User: The target is a bacterial Death-on-curing family protein: MMPLQSYGGEDLYPTIIDKAARLAFGLINNHPFIDGNKRIGTHAMLVFLALNDVELSYGDDELIDVIMSVAAGETNEKALRAWISSH

The starting antibody Fv, numbered sequentially along each chain (H: heavy, L: light, target residues unprefixed): VH: QVQLVESGPEMRKPGESLKISCKTSGYSDTLQFIAWVRQLPGKGLQWMGIIMEPFGATRYHPSVQGHVTMSTDSSLTTAYLQWSSLKASDTGIYYCARYKILGGGTIVIDSWGQGTLVTVSS VL: DIQLTQSPDSLAVSLGERATINCKSSQSVYNSKNKKNYFAWYQHKSGQPPKLLFFWASTRESGVSDRFSGSGSGTDFTLTIDNLQAEDVALYYCQHNEVRLQNFGQGTKLEIK

Here is the predicted structure of the unmutated complex.
Amino acid sequence: MMPLQSYGGEDLYPTIIDKAARLAFGLINNHPFIDGNKRIGTHAMLVFLALNDVELSYGDDELIDVIMSVAAGETNEKALRAWISSH
Amino acid sequence: QVQLVESGPEMRKPGESLKISCKTSGYSDTLQFIAWVRQLPGKGLQWMGIIMEPFGATRYHPSVQGHVTMSTDSSLTTAYLQWSSLKASDTGIYYCARYKILGGGTIVIDSWGQGTLVTVSS
Amino acid sequence: DIQLTQSPDSLAVSLGERATINCKSSQSVYNSKNKKNYFAWYQHKSGQPPKLLFFWASTRESGVSDRFSGSGSGTDFTLTIDNLQAEDVALYYCQHNEVRLQNFGQGTKLEIK
């Protein structure tokens, strides 16, 4: 966590993290998937991050909690981005 | 139901450019994951890479990195595979394929186009 | 880079018998966080596009006959076809499918003896 925030690639990683937050937020809140929107949004975000060599670290409950908060309207896109950046 | 329809057979000479296409029918969301997979003469299937939309995230197999370009149109209904300079060794069948998303951020190809025959010879 | 080696390269099996295809990975494809093998099997019949048979090594894709089974974990995987039918004549491929690199095995040709 700390090395990525302090490393000279800060502009690149925030751009990737911004995109990941936008993808997850959009999919969780408004899309036509048959499956639960929360789960598809989470998995698509993880795939996008992996393609960009970003792997998040979190406990099972932490991921579920933040996604449920987004779906409930309690966590906005900026806050989701901050969560992604710190994990 | 997702259908992937690829462009027709192509014949080219070495050094020529080529762009082949893969159109979806019935694909209706803003999320798209497309693979390109080729089969060269006498060889098995070879994964060439993945393009994810939105944002155009890509990964190429090292054997084709720098040799081909994957892209999509702005409407996200057509994926492209493009060469700026073909080689005779590019002769083969080129499949586009669509992933489904699995749990834990995993994916698997679950739908395939019919294949585009590309022939590159003097 | 993960390489997959299938064995045999080809086999001929009598109708109604069992066909067995093996695939060995040079490195483990098991992900301990997800507790899943990033591994799939495909069937490629002449004149048709490839078809997904199994993902996560042993999870059967919808519409795939229960005569087929996938097994194994880590580095060693097996596709088994019981009660072989004429329509099973095809090339069979294993694949590791982590998102960043997804190599196929060299393929196994299955014929009726």

Advisor: Every structure and outcome here is a computed prediction, with no lab measurement behind it.

User: What do H:I107V and L:K33R do in the first round?

Advisor: Predicted affinity is essentially unchanged, so the start remains the running best. In CDR-H3, the shorter H:Val107 still touches Val47. In CDR-L1, L:Lys33 forms a salt bridge with Glu55 and a hydrogen bond to the Leu56 backbone; arginine trades both for a hydrogen bond to Tyr58.

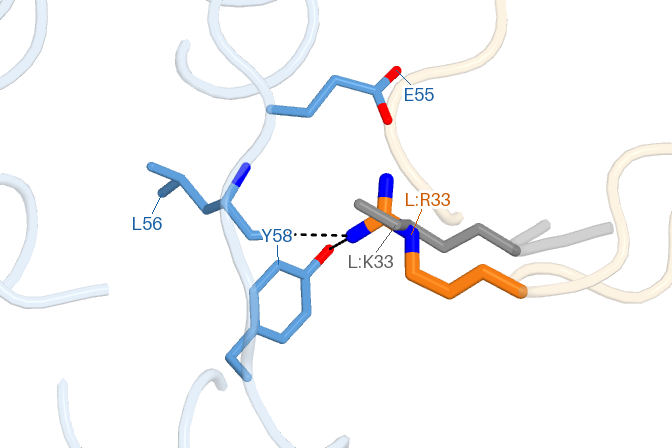
L:K33R near Glu55, Leu56 and Tyr58, with the old side chain gray, the new one orange and target residues blue. Here and below, any dashes link polar atoms that lie close in one sampled model; the description keeps to bonds found in a majority of the models.

User: How about H:L31N, H:G104I and L:V99T?

Advisor: They score far below the running best, with no reliable pose. Originally, H:Leu31 (CDR-H1) lies against Leu27, Phe33 and Ala44, L:Val99 (CDR-L3) against Ala50 and Leu51, and the H:Gly104 backbone (CDR-H3) hydrogen-bonds to His43. Polar groups may suit those nonpolar patches poorly, or isoleucine may crowd the loop.

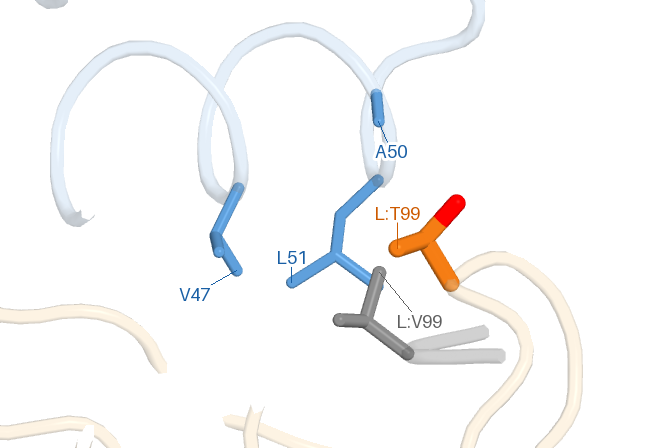
L:V99T beside Val47, Ala50 and Leu51.

User: And H:F55Q, H:G104Y and L:V99Q?

Advisor: Predicted affinity decreases sharply, and the placement is uncertain. The H:Phe55 ring in CDR-H2, which rests on Lys19, Arg22 and Phe48, is gone, H:Gly104 gains bulk and L:Val99 turns polar. Any of these could be responsible.

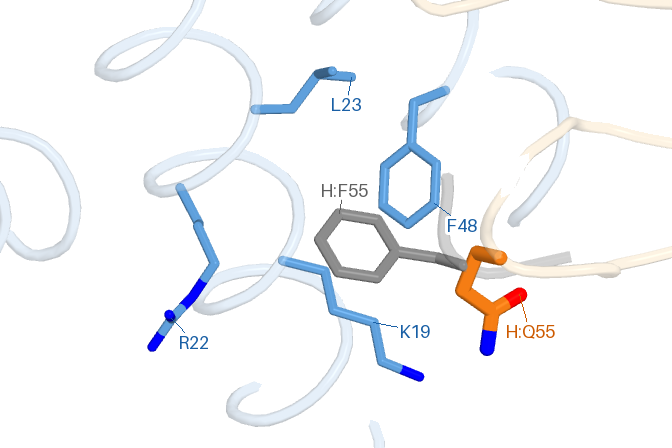
H:F55Q laid onto the earlier pose, near Lys19, Arg22, Leu23 and Phe48.

User: What happens with H:M52K and H:G103T?

Advisor: The pair is predicted to be severely damaging and yields no trustworthy pose. H:Met52 in CDR-H2 nestles among Ala44, Phe48 and Leu51, where burying a charge is probably costly. H:Gly103 in CDR-H3 only grazes His43, though threonine could stiffen its loop.

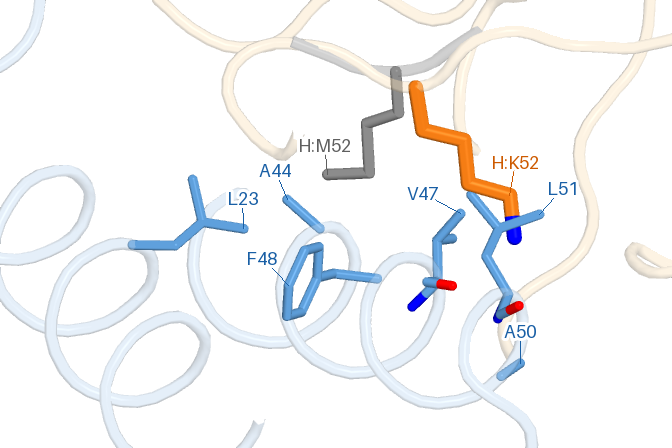
H:M52K laid onto the earlier pose, near Ala44, Phe48 and Leu51.

User: What about H:G105S with L:K33Q?

Advisor: Predicted affinity increases, making this the running best. H:Ser105 in CDR-H3 meets Leu46 and Val47, which glycine only brushes. L:Gln33 gives up lysine's contacts to lie against Tyr58 and hydrogen-bond to its backbone. Glu55 now pairs with L:Arg100, though it also sits near the like-charged L:Glu98. Either substitution could supply the gain.

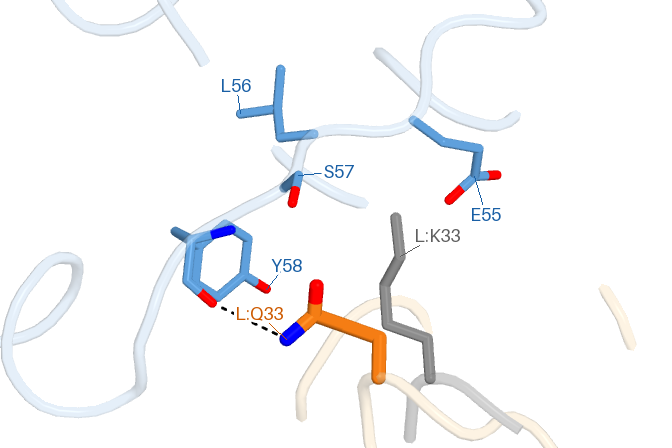
L:K33Q beside Glu55, Leu56 and Tyr58.

User: How do H:E53I, H:R59I and H:G104N fare?

Advisor: They are computed to be strongly unfavorable, and the pose shifts. In CDR-H2, H:Ile59 still touches Leu51 but loses arginine's hydrogen bond to that backbone and its salt bridge with Asp53, a plausible cost. H:Asn104 keeps the backbone bond to His43, and H:53 has no lasting contact either way.

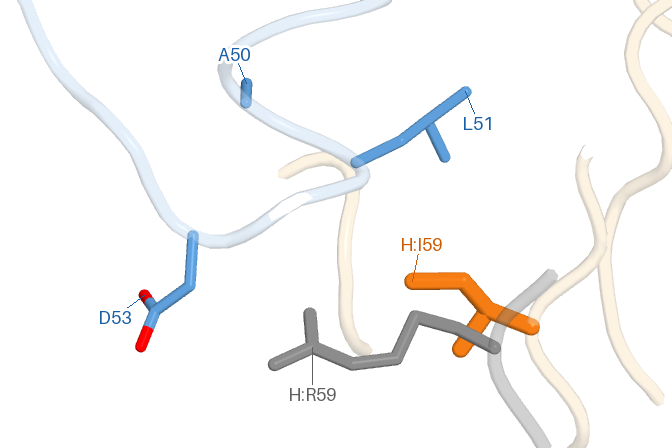
H:R59I near Ala50, Leu51 and Asp53.

User: And H:F55N with L:E98V?

Advisor: This variant scores far below the running best. H:Asn55 loses the ring's contacts with Lys19, Arg22, Leu23 and Phe48. L:Val98 in CDR-L3 removes the like charge near Glu55, but L:Arg100's salt bridge there disappears too. The missing ring is a likely, though not isolated, cause.

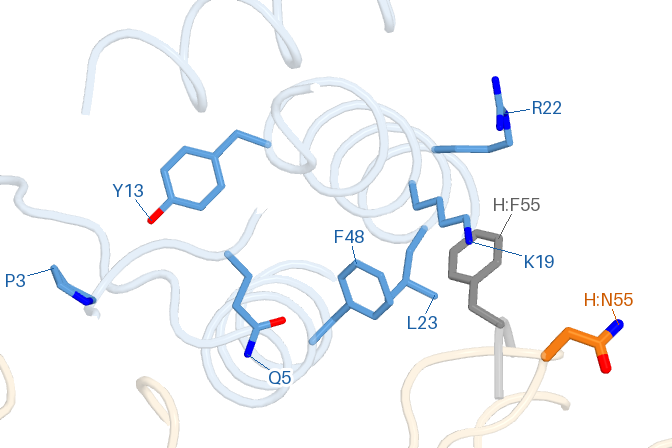
H:F55N near Lys19, Arg22, Leu23 and Phe48.

User: What does H:G103D do alone?

Advisor: It is predicted to be tolerated, without displacing the running best. Where glycine skims His43, aspartate forms a salt bridge with Arg39. The cost of stripping water from both charges may offset that attraction.

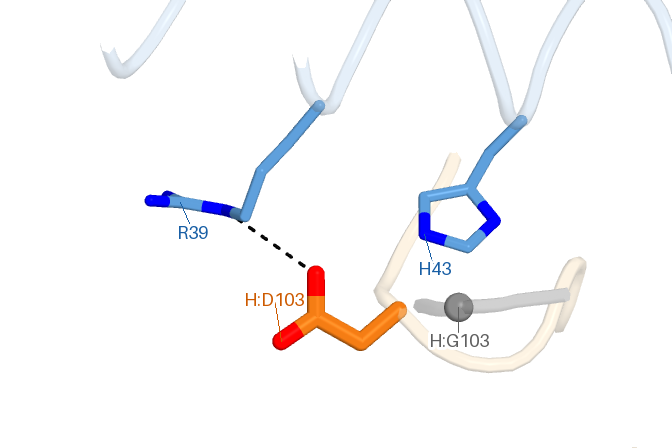
H:G103D beside Arg39 and His43.

User: What about H:F33V?

Advisor: It is predicted to be advantageous and becomes the running best. H:Phe33 in CDR-H1 touches Ala44 and Val47, whereas valine has no persistent target contact; elsewhere, H:Pro54 reaches Leu4. The contacts don't readily explain the gain, although a smaller side chain may let neighbors settle better.

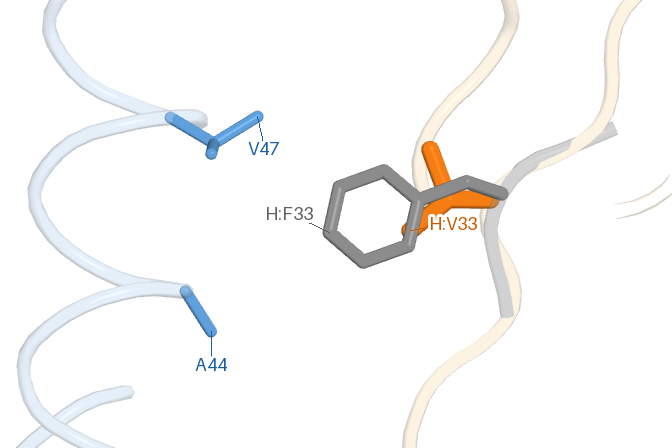
H:F33V near Ala44 and Val47.

User: And reverting with H:S105G?

Advisor: It scores level with the running best, which keeps serine. Glycine gives up the packing against Leu46, while H:Leu31 picks up Leu27. Serine seems dispensable here, hinting that L:Gln33 matters more in their shared gain.

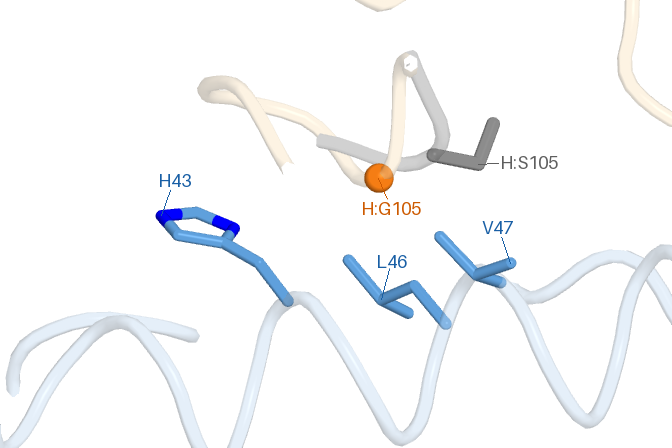
H:S105G near His43, Leu46 and Val47.

User: How do L:Q33L and L:V99L compare?

Advisor: Predicted affinity decreases steeply. L:Leu33 cannot make glutamine's hydrogen bond and scarcely reaches Tyr58. L:Leu99 contacts Val47 and Ala50 instead of Ala50 and Leu51, and L:Arg100 loses Ala50. Both the lost bond and the altered shape could matter.

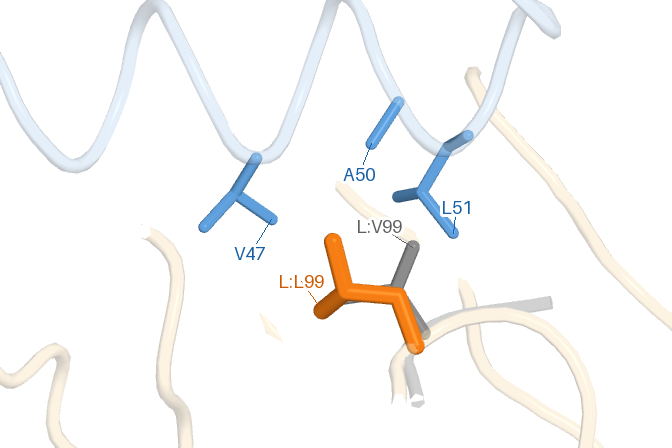
L:V99L beside Val47, Ala50 and Leu51.

User: What about H:L31V and H:I107L?

Advisor: They are computed to be neutral, so the running best stays. H:Val31 touches Leu23 and Leu27 rather than Ala44, and H:Leu107 keeps Val47. These nonpolar patches seem to accept some variation in aliphatic shape.

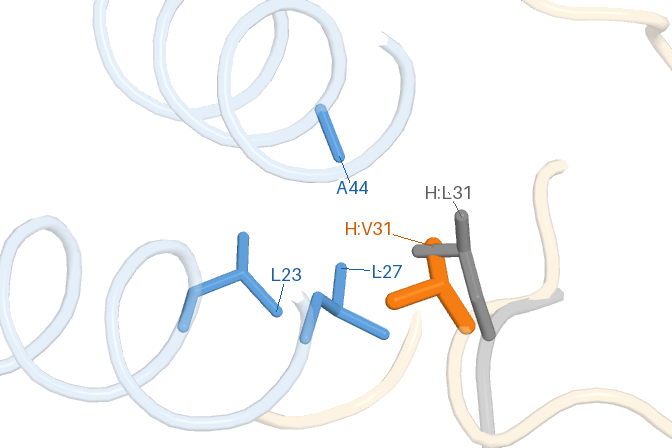
H:L31V near Leu23, Leu27 and Ala44.

User: And H:Q32N, H:E53T and H:G103D?

Advisor: Predicted affinity holds steady, and none is carried forward. Neither H:32 in CDR-H1 nor H:53 engages the target consistently, before or after. H:Asp103 only brushes Arg39 and His43, so its salt bridge appears to depend on context.

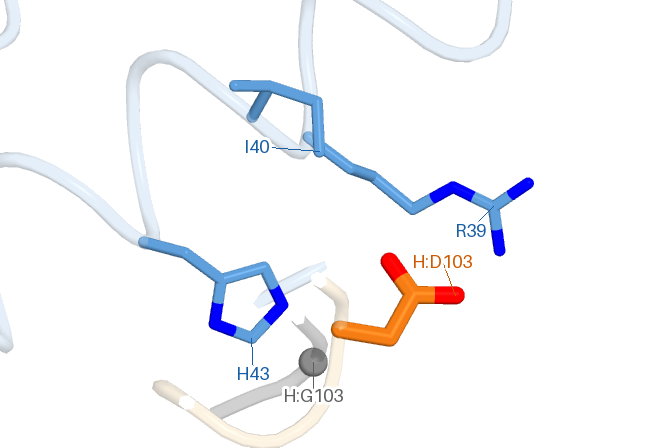
H:G103D near Arg39, Ile40 and His43.

User: What happens with H:L102N and L:N34R?

Advisor: They are predicted to be very damaging, and the antibody binds in a different modelled pose. Originally, H:Leu102 (CDR-H3) grazes His43 and L:Asn34 (CDR-L1) grazes Tyr58. Now H:Asn102 skims Ala71, while L:Arg34 hydrogen-bonds to the Ala72 backbone and touches Gly73 and Glu74. Such light original contacts don't explain the move.

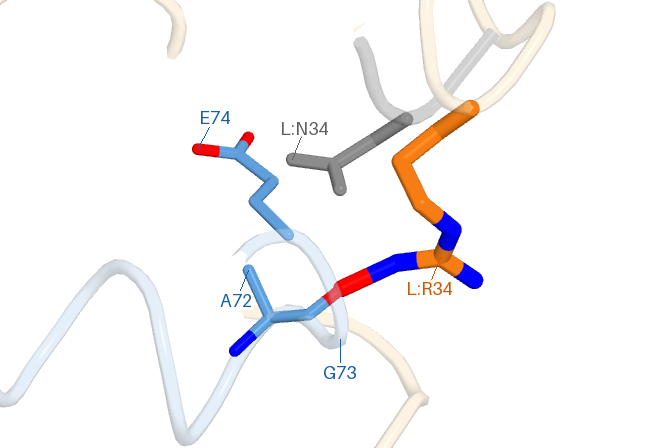
L:N34R near Ala72, Gly73 and Glu74, with the old binder laid onto the new pose.

User: How about H:A57V, H:G103D and H:S105G?

Advisor: The combination scores above the running best and replaces it. H:Val57 in CDR-H2 keeps alanine's contacts with Phe48 and Leu51, perhaps filling the space better. H:Asp103 both pairs with Arg39 and hydrogen-bonds to His43, while H:Gly105 lets go of Leu46. The latter two substitutions are individually neutral in earlier rounds, so valine or the combination may be responsible.

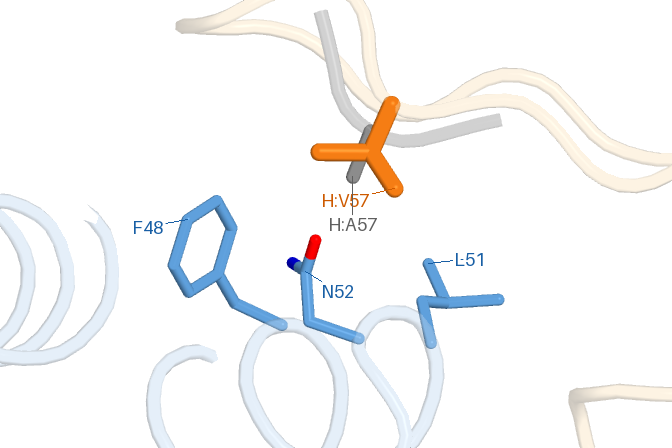
H:A57V beside Phe48, Leu51 and Asn52.

User: And H:S28D with H:F55G?

Advisor: They are computed to be unfavorable. H:Ser28 in CDR-H1 touches the target's Phe33, whereas aspartate only skims His31. H:Gly55 has no side chain to cover Lys19 and Phe48, and H:Asp103 loses its His43 bond. The decline fits a need for the ring, though H:Asp28 may contribute.

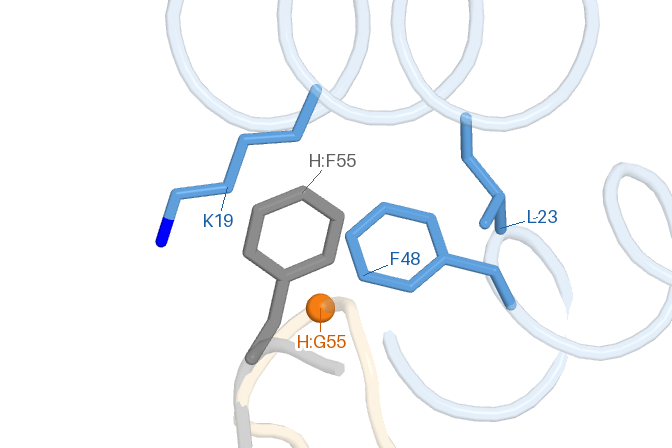
H:F55G near Lys19, Leu23 and Phe48.

User: What does H:F55Y do?

Advisor: It is predicted to be tolerated, leaving the running best in place. Tyrosine preserves the ring's contacts with Lys19 and Phe48 and adds a hydrogen bond to the Lys19 backbone, without evident benefit. The ring appears to be what counts.

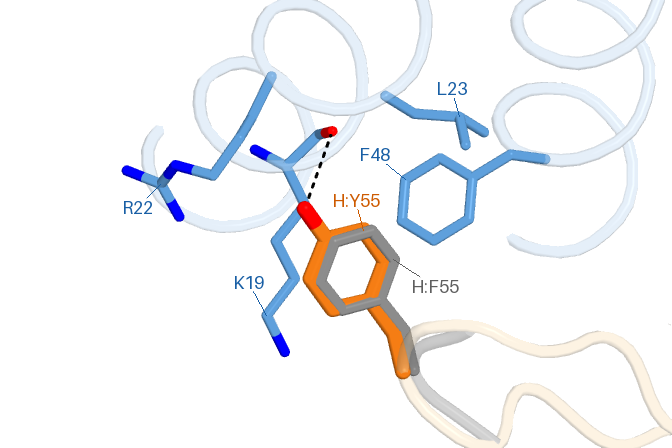
H:F55Y near Lys19, Arg22, Leu23 and Phe48.

User: Which design is best overall?

Advisor: The one carrying H:F33V, H:A57V, H:G103D and L:K33Q. It scores far above the start, with a moderately confident predicted interface.

Its sequence: VH: QVQLVESGPEMRKPGESLKISCKTSGYSDTLQVIAWVRQLPGKGLQWMGIIMEPFGVTRYHPSVQGHVTMSTDSSLTTAYLQWSSLKASDTGIYYCARYKILDGGTIVIDSWGQGTLVTVSS VL: DIQLTQSPDSLAVSLGERATINCKSSQSVYNSQNKKNYFAWYQHKSGQPPKLLFFWASTRESGVSDRFSGSGSGTDFTLTIDNLQAEDVALYYCQHNEVRLQNFGQGTKLEIK

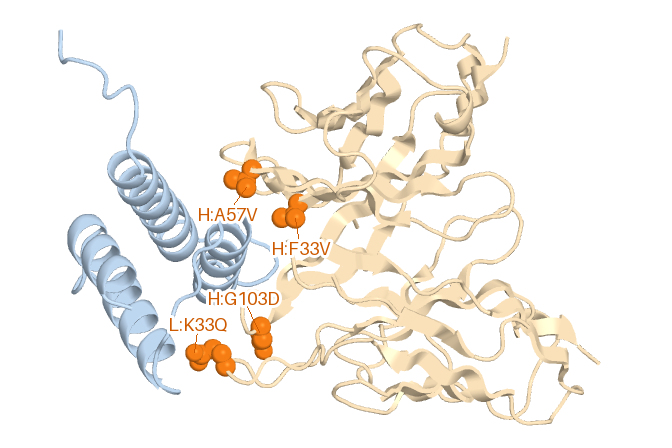
The final complex, target pale blue and binder pale orange, with side chains that differ from the start as orange spheres.

User: What does this target want from a binder?

Advisor: The predictions favor nonpolar side chains over the helical patch of Ala44, Val47, Phe48, Ala50 and Leu51: H:Met52, H:Val57, L:Val99 and aliphatic residues at H:31 and H:107. They also favor an aromatic ring at H:55, against Lys19 and Phe48, and valine over phenylalanine at H:33.

Around that patch, the best design pairs H:Arg59 with Asp53 and L:Arg100 with Asp53 and Glu55. L:Gln33 bonds to the Tyr58 backbone, H:Gly104 to His43, and H:Asp103 to Arg39 and His43, although that aspartate brings no gain alone.

The predictions argue against putting polar or charged groups on the nonpolar patch, removing the H:55 ring, enlarging H:Gly104, or making H:Arg59 or L:Gln33 aliphatic. Each warning comes from combined substitutions, so individual blame remains an inference.